# Fitting an antibody to a glutaredoxin surface

The surface this antibody covered was a patchwork of helices and loops, with aromatic and aliphatic side chains set among charged ones. It belonged to a glutaredoxin family protein from Actinomycetes, and the binder was an Fv, a pair of heavy and light variable domains. Every structure and binding outcome here was computed rather than measured.

Target sequence: MTTVTLIGKPGCHLCEDARAVVDAVLAEFPGVGMLERSILDDPALHERYWDEIPVVMIDDAVHTIYRVDADRLRAALAAAQA

Starting Fv: VH: QVQLQESGPGLVAPSQSLSITCTVSGFSLTEYEVNWVRQPPGKGLEWLGMISALGLTAYNSALKSRLSISKDNSKSQVFLKMNSLHTDDTARYYCARLDDGINAYWGQGTTVTVSS VL: DIVLTQSPASLSASVGETVTITCRASGNIIDKLAWYQQKQGKSPQLLVYYADRLKDGVPSRFSGSGSGTQYSLKINSLQPDDFGSYYCQHVRSRHSTFGGGTKLEIK

Here is the predicted structure of the unmutated complex.
């Protein structure tokens, strides 16, 4: 099962923007899971990403940081399910 | 309402250490990062360093050997310490809260003069 | 470390004119660039973040653009309140740097 993970934190405006794009694209991919994680809750994620959120992952690979392009995400998810 | 206020010594002699306190309100230091920035008179902005929500620090590489940033979450205070002062360290010192990695809220700054 | 070269260092313009300020990075900064305005005696104020996003409340006559290593701030139809200093800033990989600044003066 392909899973998209959004790594961010509360109060992050770019994270809210990223979530909106991810949610809209995932509506087209009902078999793809969604997880959200906060760098405030996980010291390892904090050390790795504290100055680089939002991070969008597909499974265990970083898809993008900061800005999410709907077409690029859509293409990556279509490829992952092929 | 988010506020930051710097408090420092005003005048400091060369070779001594500078200590500045940034007191914050309207947000938690456990959730937001804080930057330190300075501005010499008539000159541009210079990034000094930052402290993350969980206490990680990063510093301007040119100043790293002389800088220390720490905080006390329970007092809502962030501390900047700079050792071995030169007259070139005369500047207005700012703290700022980072939103999305960017200085969205600034203190008014405090002026520090390094002079004999 | 990334170096930001901001140009011009100073600029004179009249109310109603359009101006463009540039910020060139020594390496790719992946749009992690902000623009600030600073009026004399005041703290800097955020105008633009992530290269092209306006902070809420900033007039739409301000716009940011660029990608990779080349970025610009454009101010259409200058108003009296727009005169002051402007700075770009990069934040990436646990460091930050500012451009040298641009002083925008009334002609």
């Amino acid at each position: 099962m392909t899973t998209v993970t959004l790594i961010g934190k509360p109060g992050c405006h770019l994270c809210e923007d990223a979530r909106a794009v991810v949610d809209a694209v995932l509506a087209e991919f009902p078999g793809v899971g969604m997880l959200e994680r906060s760098i405030l809750d996980d010291p390892a994620l904090h050390e790795r990403y504290w100055d680089e959120i939002p991070v969008v992952m597909i499974d265990d690979a970083v898809h993008t940081i900061y800005r999410v392009d709907a077409d690029r995400l859509r293409a990556a998810l279509a490829a992952a399910q092929a | 309402q988010v506020q930051l206020q710097e408090s420092g010594p005003g005048l400091v002699a060369p070779s001594q250490s500078l200590s500045i306190t940034c007191t914050v309100s309207g947000f938690s230091l456990t959730e937001y990062e804080v930057n330190w920035v300075r501005q010499p008179p008539g000159k541009g902005l210079e990034w000094l360093g930052m402290i993350s929500a969980l206490g990680l620090t990063a510093y301007n590489s040119a100043l790293k050997s002389r800088l220390s940033i720490s905080k006390d979450n329970s007092k809502s205070q962030v501390f900047l310490k700079m050792n071995s002062l030169h007259t070139d360290d005369t500047a207005r010192y700012y703290c700022a809260r980072l939103d999305d990695g960017i200085n969205a809220y600034w203190g008014q700054g405090t002026t520090v003069t390094v002079s004999s | 470390d990334i170096v930001l070269t901001q140009s011009p260092a100073s600029l004179s313009a009249s109310v109603g004119e359009t101006v463009t300020i540039t910020c060139r990075a020594s390496g790719n900064i992946i749009d992690k660039l902000a623009w600030y305005q600073q009026k004399q005696g005041k703290s800097p104020q955020l105008l633009v973040y992530y290269a092209d996003r306006l902070k809420d409340g900033v007039p739409s006559r301000f716009s940011g653009s660029g990608s990779g290593t080349q970025y610009s701030l454009k101010i259409n139809s200058l108003q009296p309140d727009d005169f002051g200093s402007y700075y770009c800033q990069h934040v990436r990989s646990r460091h930050s740097t500012f451009g040298g600044g641009t002083k925008l003066e009334i002609k």

Residues are numbered sequentially along each chain, with H: and L: marking the antibody's heavy and light chains. Unprefixed residues belong to the target. At the start, the heavy chain covered Lys9, Cys12 to Leu14 and a patch around His46 and Trp50, while the light chain reached Asp17, Asp51, Tyr66 and Arg67. Each mutant was built on, and compared with, the best design so far, called the parent.

## 1. H:Asp99Gln and H:Asp100Met

When it came to H:Asp99Gln with H:Asp100Met, predicted binding got worse. In CDR-H3, H:Asp100 had nestled against Cys12, His13 and Leu14, hydrogen-bonding to the His13 backbone. Methionine only grazed Leu14, and position 99 traded a faint touch on His13 for one on Lys9. Losing a carboxylate suited to backbone NH groups was the likely cost.

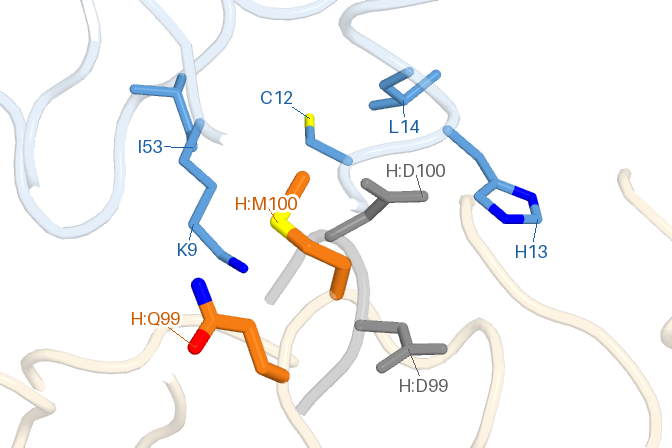
H:Asp99Gln and H:Asp100Met near Lys9, Cys12, His13 and Leu14, with old side chains gray, new ones orange and target residues blue. Dashes in these pictures mark polar contacts in a single prediction; some don't hold up in repeat predictions, and the text doesn't count them.

## 2. H:Tyr32Lys and H:Ala53Val

H:Tyr32Lys with H:Ala53Val appeared to impair modelled binding. The CDR-H1 lysine, like the tyrosine, hardly reached the target, while the larger valine in CDR-H2 settled against Leu40. New salt bridges formed elsewhere, but H:Glu31 left Leu40, H:Glu33 left Trp50, and H:Leu54 lost its backbone hydrogen bond to His46. The added bulk may have displaced its neighbors.

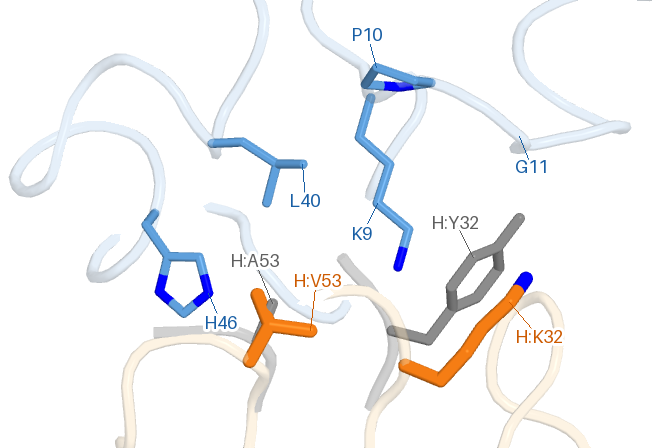
H:Tyr32Lys and H:Ala53Val with Lys9, Gly11, Leu40 and His46.

## 3. H:Ser52Gly and H:Leu56Met

What H:Ser52Gly and H:Leu56Met did to predicted binding was weaken it. H:Ser52 had hydrogen-bonded to His46 and rested against Trp50, and glycine, lacking a side chain, did neither. H:Leu56 had spanned His46, Glu47 and Trp50, whereas methionine kept only Glu47. Both replacements thinned CDR-H2's cover of the aromatic patch.

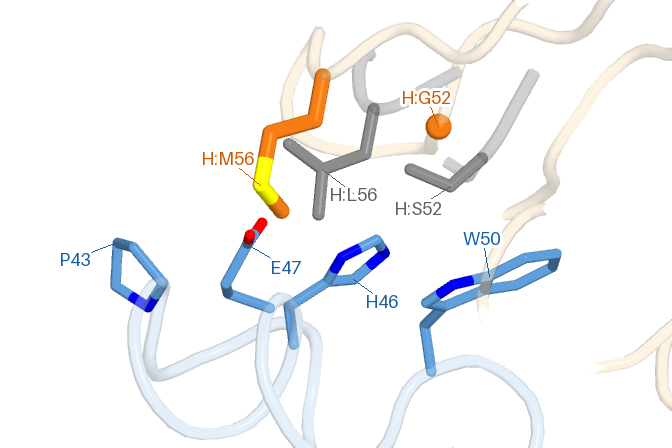
H:Ser52Gly and H:Leu56Met beside His46, Glu47 and Trp50.

## 4. L:Asp31Lys and L:Ser93Thr

Once L:Asp31Lys and L:Ser93Thr were introduced, the Fv became a far weaker binder in the prediction. In CDR-L1, L:Asp31 had formed a salt bridge with Arg67, while L:Ser93 in CDR-L3 had brushed Asp51 and Glu52. The mutant could not be placed reliably, so its contacts were unknown. Repulsion between the lysine and Arg67 was a plausible cause.

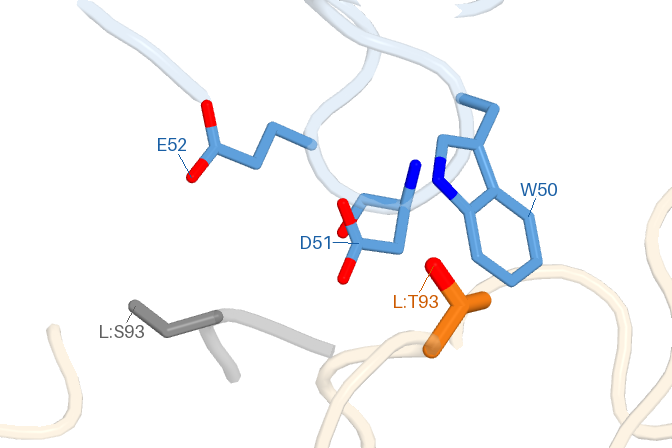
L:Ser93Thr, laid onto the parent's pose, near Trp50, Asp51 and Glu52.

## 5. H:Leu54His and L:Lys32Phe

Binding was modelled for H:Leu54His with L:Lys32Phe, which hurt it badly. H:Leu54 had lain against His46, and L:Lys32 against Tyr66, each also making a hydrogen bond to its partner. Both flexible side chains became rigid rings, but the predicted pose was too uncertain to show what went amiss.

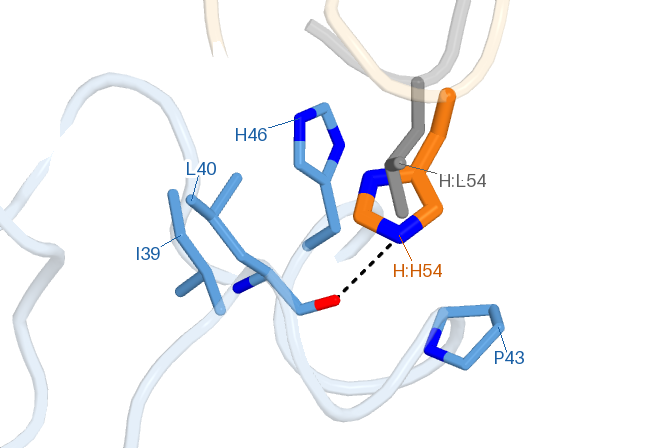
H:Leu54His with Ile39, Leu40, Pro43 and His46.

## 6. H:Ser52Thr and H:Ile102Ala

With H:Ser52Thr and H:Ile102Ala, predicted binding got better. Threonine kept serine's hydrogen bond to His46 and its contact with Trp50, and also leaned against His46, presumably through its extra methyl group. Position 102 made no lasting contact before or after, though an indirect contribution remained possible. Despite losing the H:Glu33 contact with Trp50 and the H:Leu54 hydrogen bond, this mutant became the parent.

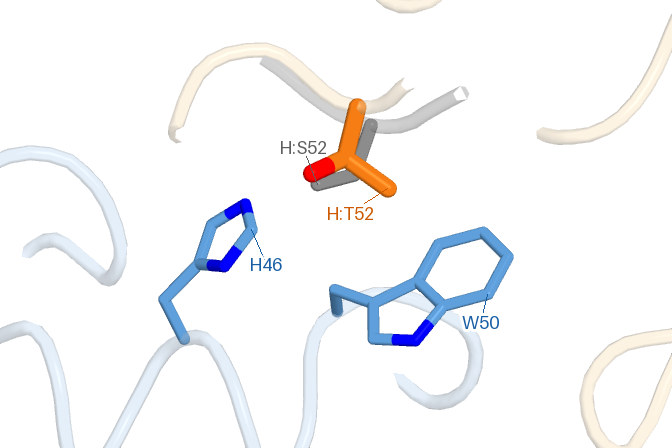
H:Ser52Thr beside His46 and Trp50.

## 7. H:Thr52Gly and H:Ala102Ser

H:Thr52Gly with H:Ala102Ser appeared to impair predicted binding. Glycine gave up the His46 hydrogen bond and only skimmed the two rings, while position 102 stayed out of contact. H:Glu33's return to Trp50 did not compensate. Together with mutant 3, this suggested that position 52 benefited from a small hydroxyl-bearing side chain.

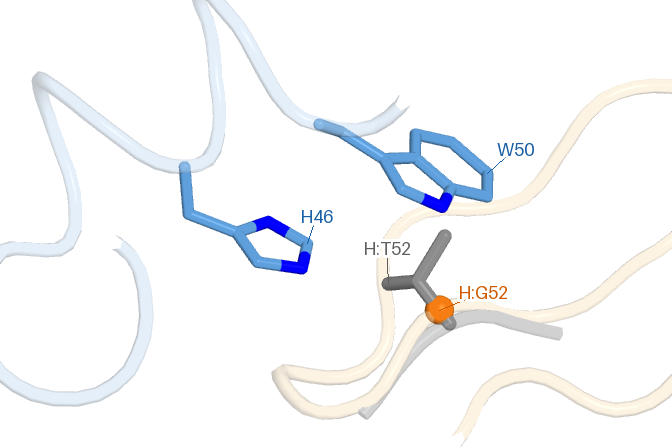
H:Thr52Gly beside His46 and Trp50.

## 8. H:Leu54Phe and L:Asp31Ile

The computed effect of H:Leu54Phe and L:Asp31Ile was to weaken binding. Phenylalanine reached beyond His46 to Leu40 and Pro43, and isoleucine exchanged the Arg67 salt bridge for contact with Tyr66. The light chain gained polar contacts, but H:Thr52 lost its His46 hydrogen bond, H:Leu56 left His46 and H:Asp100 left Leu14. The ring may have gained surface at its neighbors' expense.

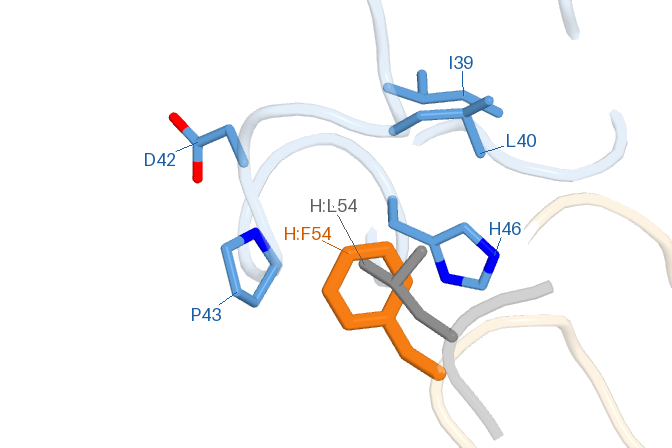
H:Leu54Phe with Leu40, Pro43 and His46.

## 9. H:Tyr32Asp and L:Lys32Tyr

Once H:Tyr32Asp and L:Lys32Tyr were in place, the Fv was expected to bind more weakly. The aspartate turned a glancing contact into a salt bridge with Lys9, and the new tyrosine touched Leu14 as well as Tyr66. These gains did not explain the result. Burying charge, or losing H:Tyr32's support for its loop, might have offset them.

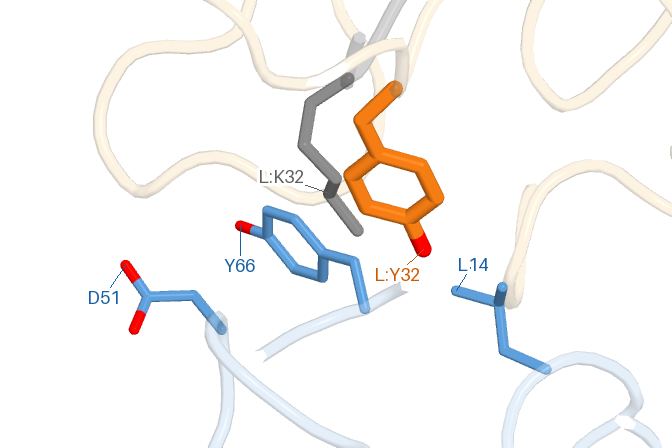
L:Lys32Tyr with Leu14, Asp51 and Tyr66.

## 10. L:Ile30Leu and L:Lys32Met

Binding was computed for L:Ile30Leu with L:Lys32Met, which helped it. Both positions lay against Tyr66 before and after, but methionine offered lysine's flexibility without a charge to bury, probably a better match for the ring. In CDR-L3, L:Arg92 and L:Arg94 gained salt bridges with Glu52 and Asp51 respectively, while L:Tyr50 lost its backbone hydrogen bond to Arg67. Both replacements passed into the new parent.

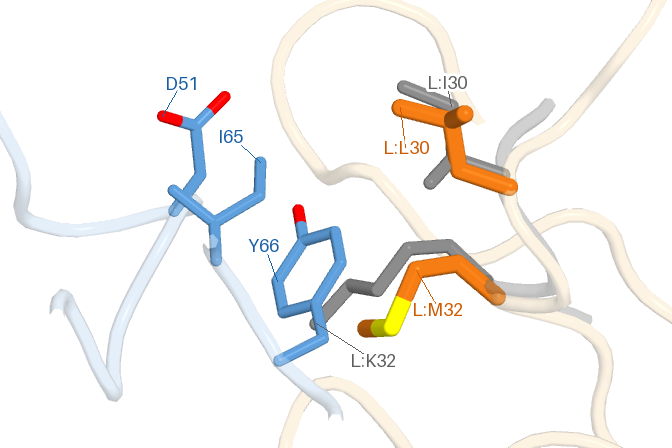
L:Ile30Leu and L:Lys32Met near Asp51, Ile65 and Tyr66.

## 11. L:Tyr49Asp and L:Tyr50Trp

As for L:Tyr49Asp with L:Tyr50Trp, predicted binding got worse. Framework position 49 lost its light touch on His13 and Leu14. In CDR-L2, tryptophan still covered Leu14 and Tyr66 but traded packing against Arg67 for a backbone hydrogen bond. The L:Arg92 salt bridge with Glu52 also disappeared, hinting that the light chain had shifted.

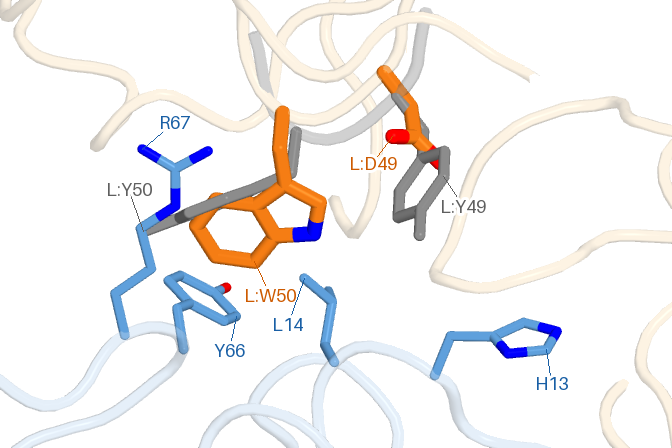
L:Tyr49Asp and L:Tyr50Trp with His13, Leu14, Tyr66 and Arg67.

## 12. H:Glu33Gly, H:Leu54Phe, H:Leu56Glu and L:Tyr49Arg

Together, H:Glu33Gly, H:Leu54Phe, H:Leu56Glu and L:Tyr49Arg appeared to impair modelled binding severely. The glycine and arginine lost their predecessors' faint contacts, and phenylalanine again spread over Leu40, Pro43 and His46. Glutamate swapped leucine's packing for hydrogen bonds to His46 and the Glu47 backbone, putting a negative charge beside an acidic residue. H:Glu31 let go of Lys9 and Leu40, and H:Asp100 lost its bond to the Leu14 backbone. No single replacement could be blamed.

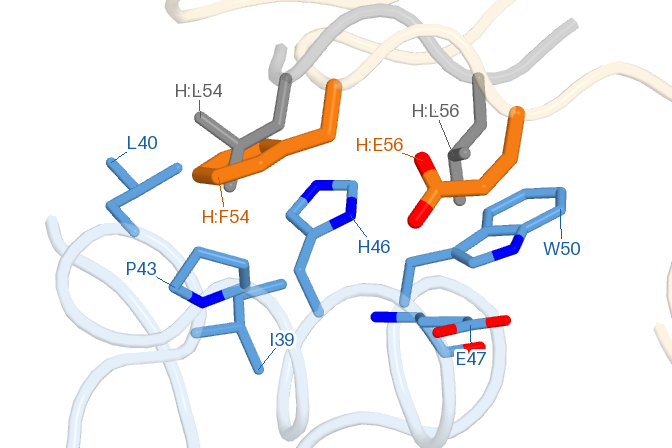
H:Leu54Phe and H:Leu56Glu with Leu40, Pro43, His46 and Glu47.

## 13. H:Ala53Tyr and L:Leu30Phe

What H:Ala53Tyr and L:Leu30Phe did to predicted binding was weaken it greatly. Where alanine had hardly reached the target, tyrosine pressed against Ile39, Leu40 and His46, hydrogen-bonding to His46 and the Ile39 backbone. Position 30 stayed on Tyr66. However, H:Leu56 left His46 and L:Arg94 lost its Asp51 salt bridge. As in mutant 2, a larger residue at H:53 may have disturbed the surrounding fit.

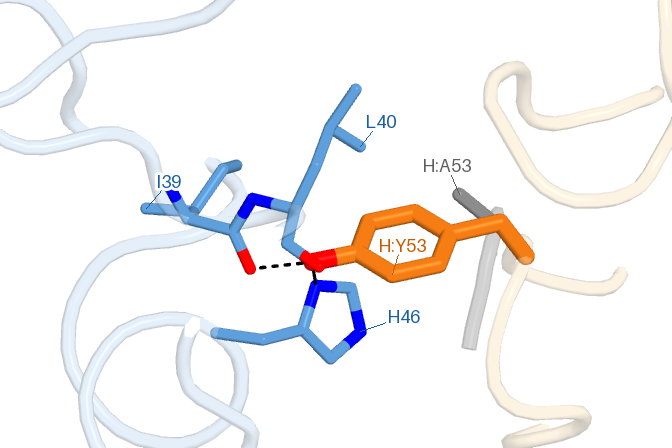
H:Ala53Tyr with Ile39, Leu40 and His46.

## 14. H:Glu31Ser, H:Ala58Ser, L:Asp31Gly and L:Val91Ser

Once H:Glu31Ser, H:Ala58Ser, L:Asp31Gly and L:Val91Ser were introduced, the Fv became a tighter predicted binder. H:Ser31 kept the backbone hydrogen bond to Lys9 but left Leu40, and L:Gly31 gave up the Arg67 salt bridge. The other two positions had no stable contact before or after. The contacts did not explain the gain, though they showed that this salt bridge was dispensable. All four replacements were carried forward.

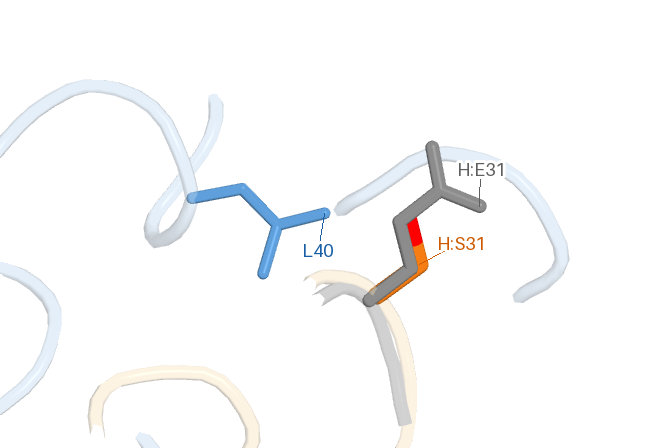
H:Glu31Ser near Leu40.

## 15. H:Asp100Tyr and L:Asp52Thr

Binding was modelled for H:Asp100Tyr with L:Asp52Thr, which hurt it. Tyrosine abandoned aspartate's hydrogen bonds to His13 and Leu14 and reached toward Trp50 and Ile53 instead. In CDR-L2, threonine lost the remaining salt bridge to Arg67, and L:Tyr50 slipped off Tyr66 and Arg67. New CDR-L1 packing apparently could not make up for these lost anchors.

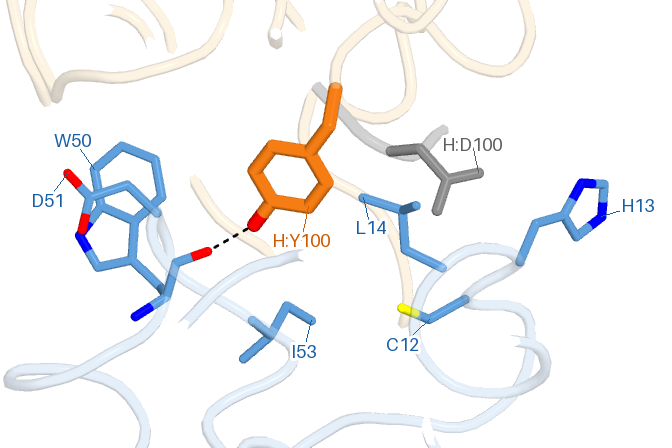
H:Asp100Tyr with His13, Leu14, Trp50 and Ile53.

## What this target wants from a binder

Mutant 14 was the best design overall, with a confidently modelled interface and far better predicted binding than the start. It carried H:Glu31Ser, H:Ser52Thr, H:Ala58Ser, H:Ile102Ala, L:Ile30Leu, L:Asp31Gly, L:Lys32Met and L:Val91Ser.

Final Fv: VH: QVQLQESGPGLVAPSQSLSITCTVSGFSLTSYEVNWVRQPPGKGLEWLGMITALGLTSYNSALKSRLSISKDNSKSQVFLKMNSLHTDDTARYYCARLDDGANAYWGQGTTVTVSS VL: DIVLTQSPASLSASVGETVTITCRASGNILGMLAWYQQKQGKSPQLLVYYADRLKDGVPSRFSGSGSGTQYSLKINSLQPDDFGSYYCQHSRSRHSTFGGGTKLEIK

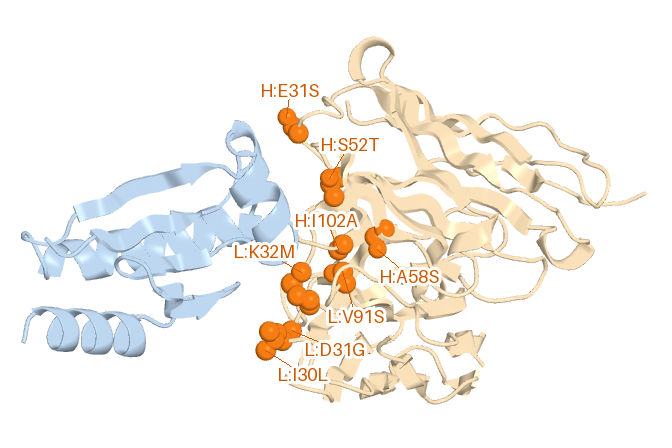
The final complex, with the target pale blue, the binder pale orange and side chains that differ from the start as orange spheres.

Replacements always came in groups, so the preferences at single positions are inferences. Around His46 and Trp50, the predictions favored a small hydroxyl-bearing residue at H:52, alanine at H:53 and leucines at H:54 and H:56, alongside the untested H:Met50. At the helix beginning with His13, they favored aspartate at H:100, able to hydrogen-bond to the backbone. Lys9 was held through the H:31 backbone, so a small side chain sufficed there.

Against Tyr66, the predictions favored flexible, nonpolar side chains at L:30 and L:32, with tyrosine at L:50 spanning Leu14, Tyr66 and Arg67. Complementary charges completed the interface: L:Asp52 met Arg67, while the untested L:Arg53, L:Arg92 and L:Arg94 met Asp17, Glu52 and Asp51 respectively.

The predictions argued against glycine at H:52, extra bulk at H:53, rings at H:54, L:30 or L:32, lysine at L:31, and giving up H:Asp100 or either of the tyrosines H:Tyr32 and L:Tyr49. On this surface they favored modest side chains that preserved their neighbors' contacts over large ones that reached for more.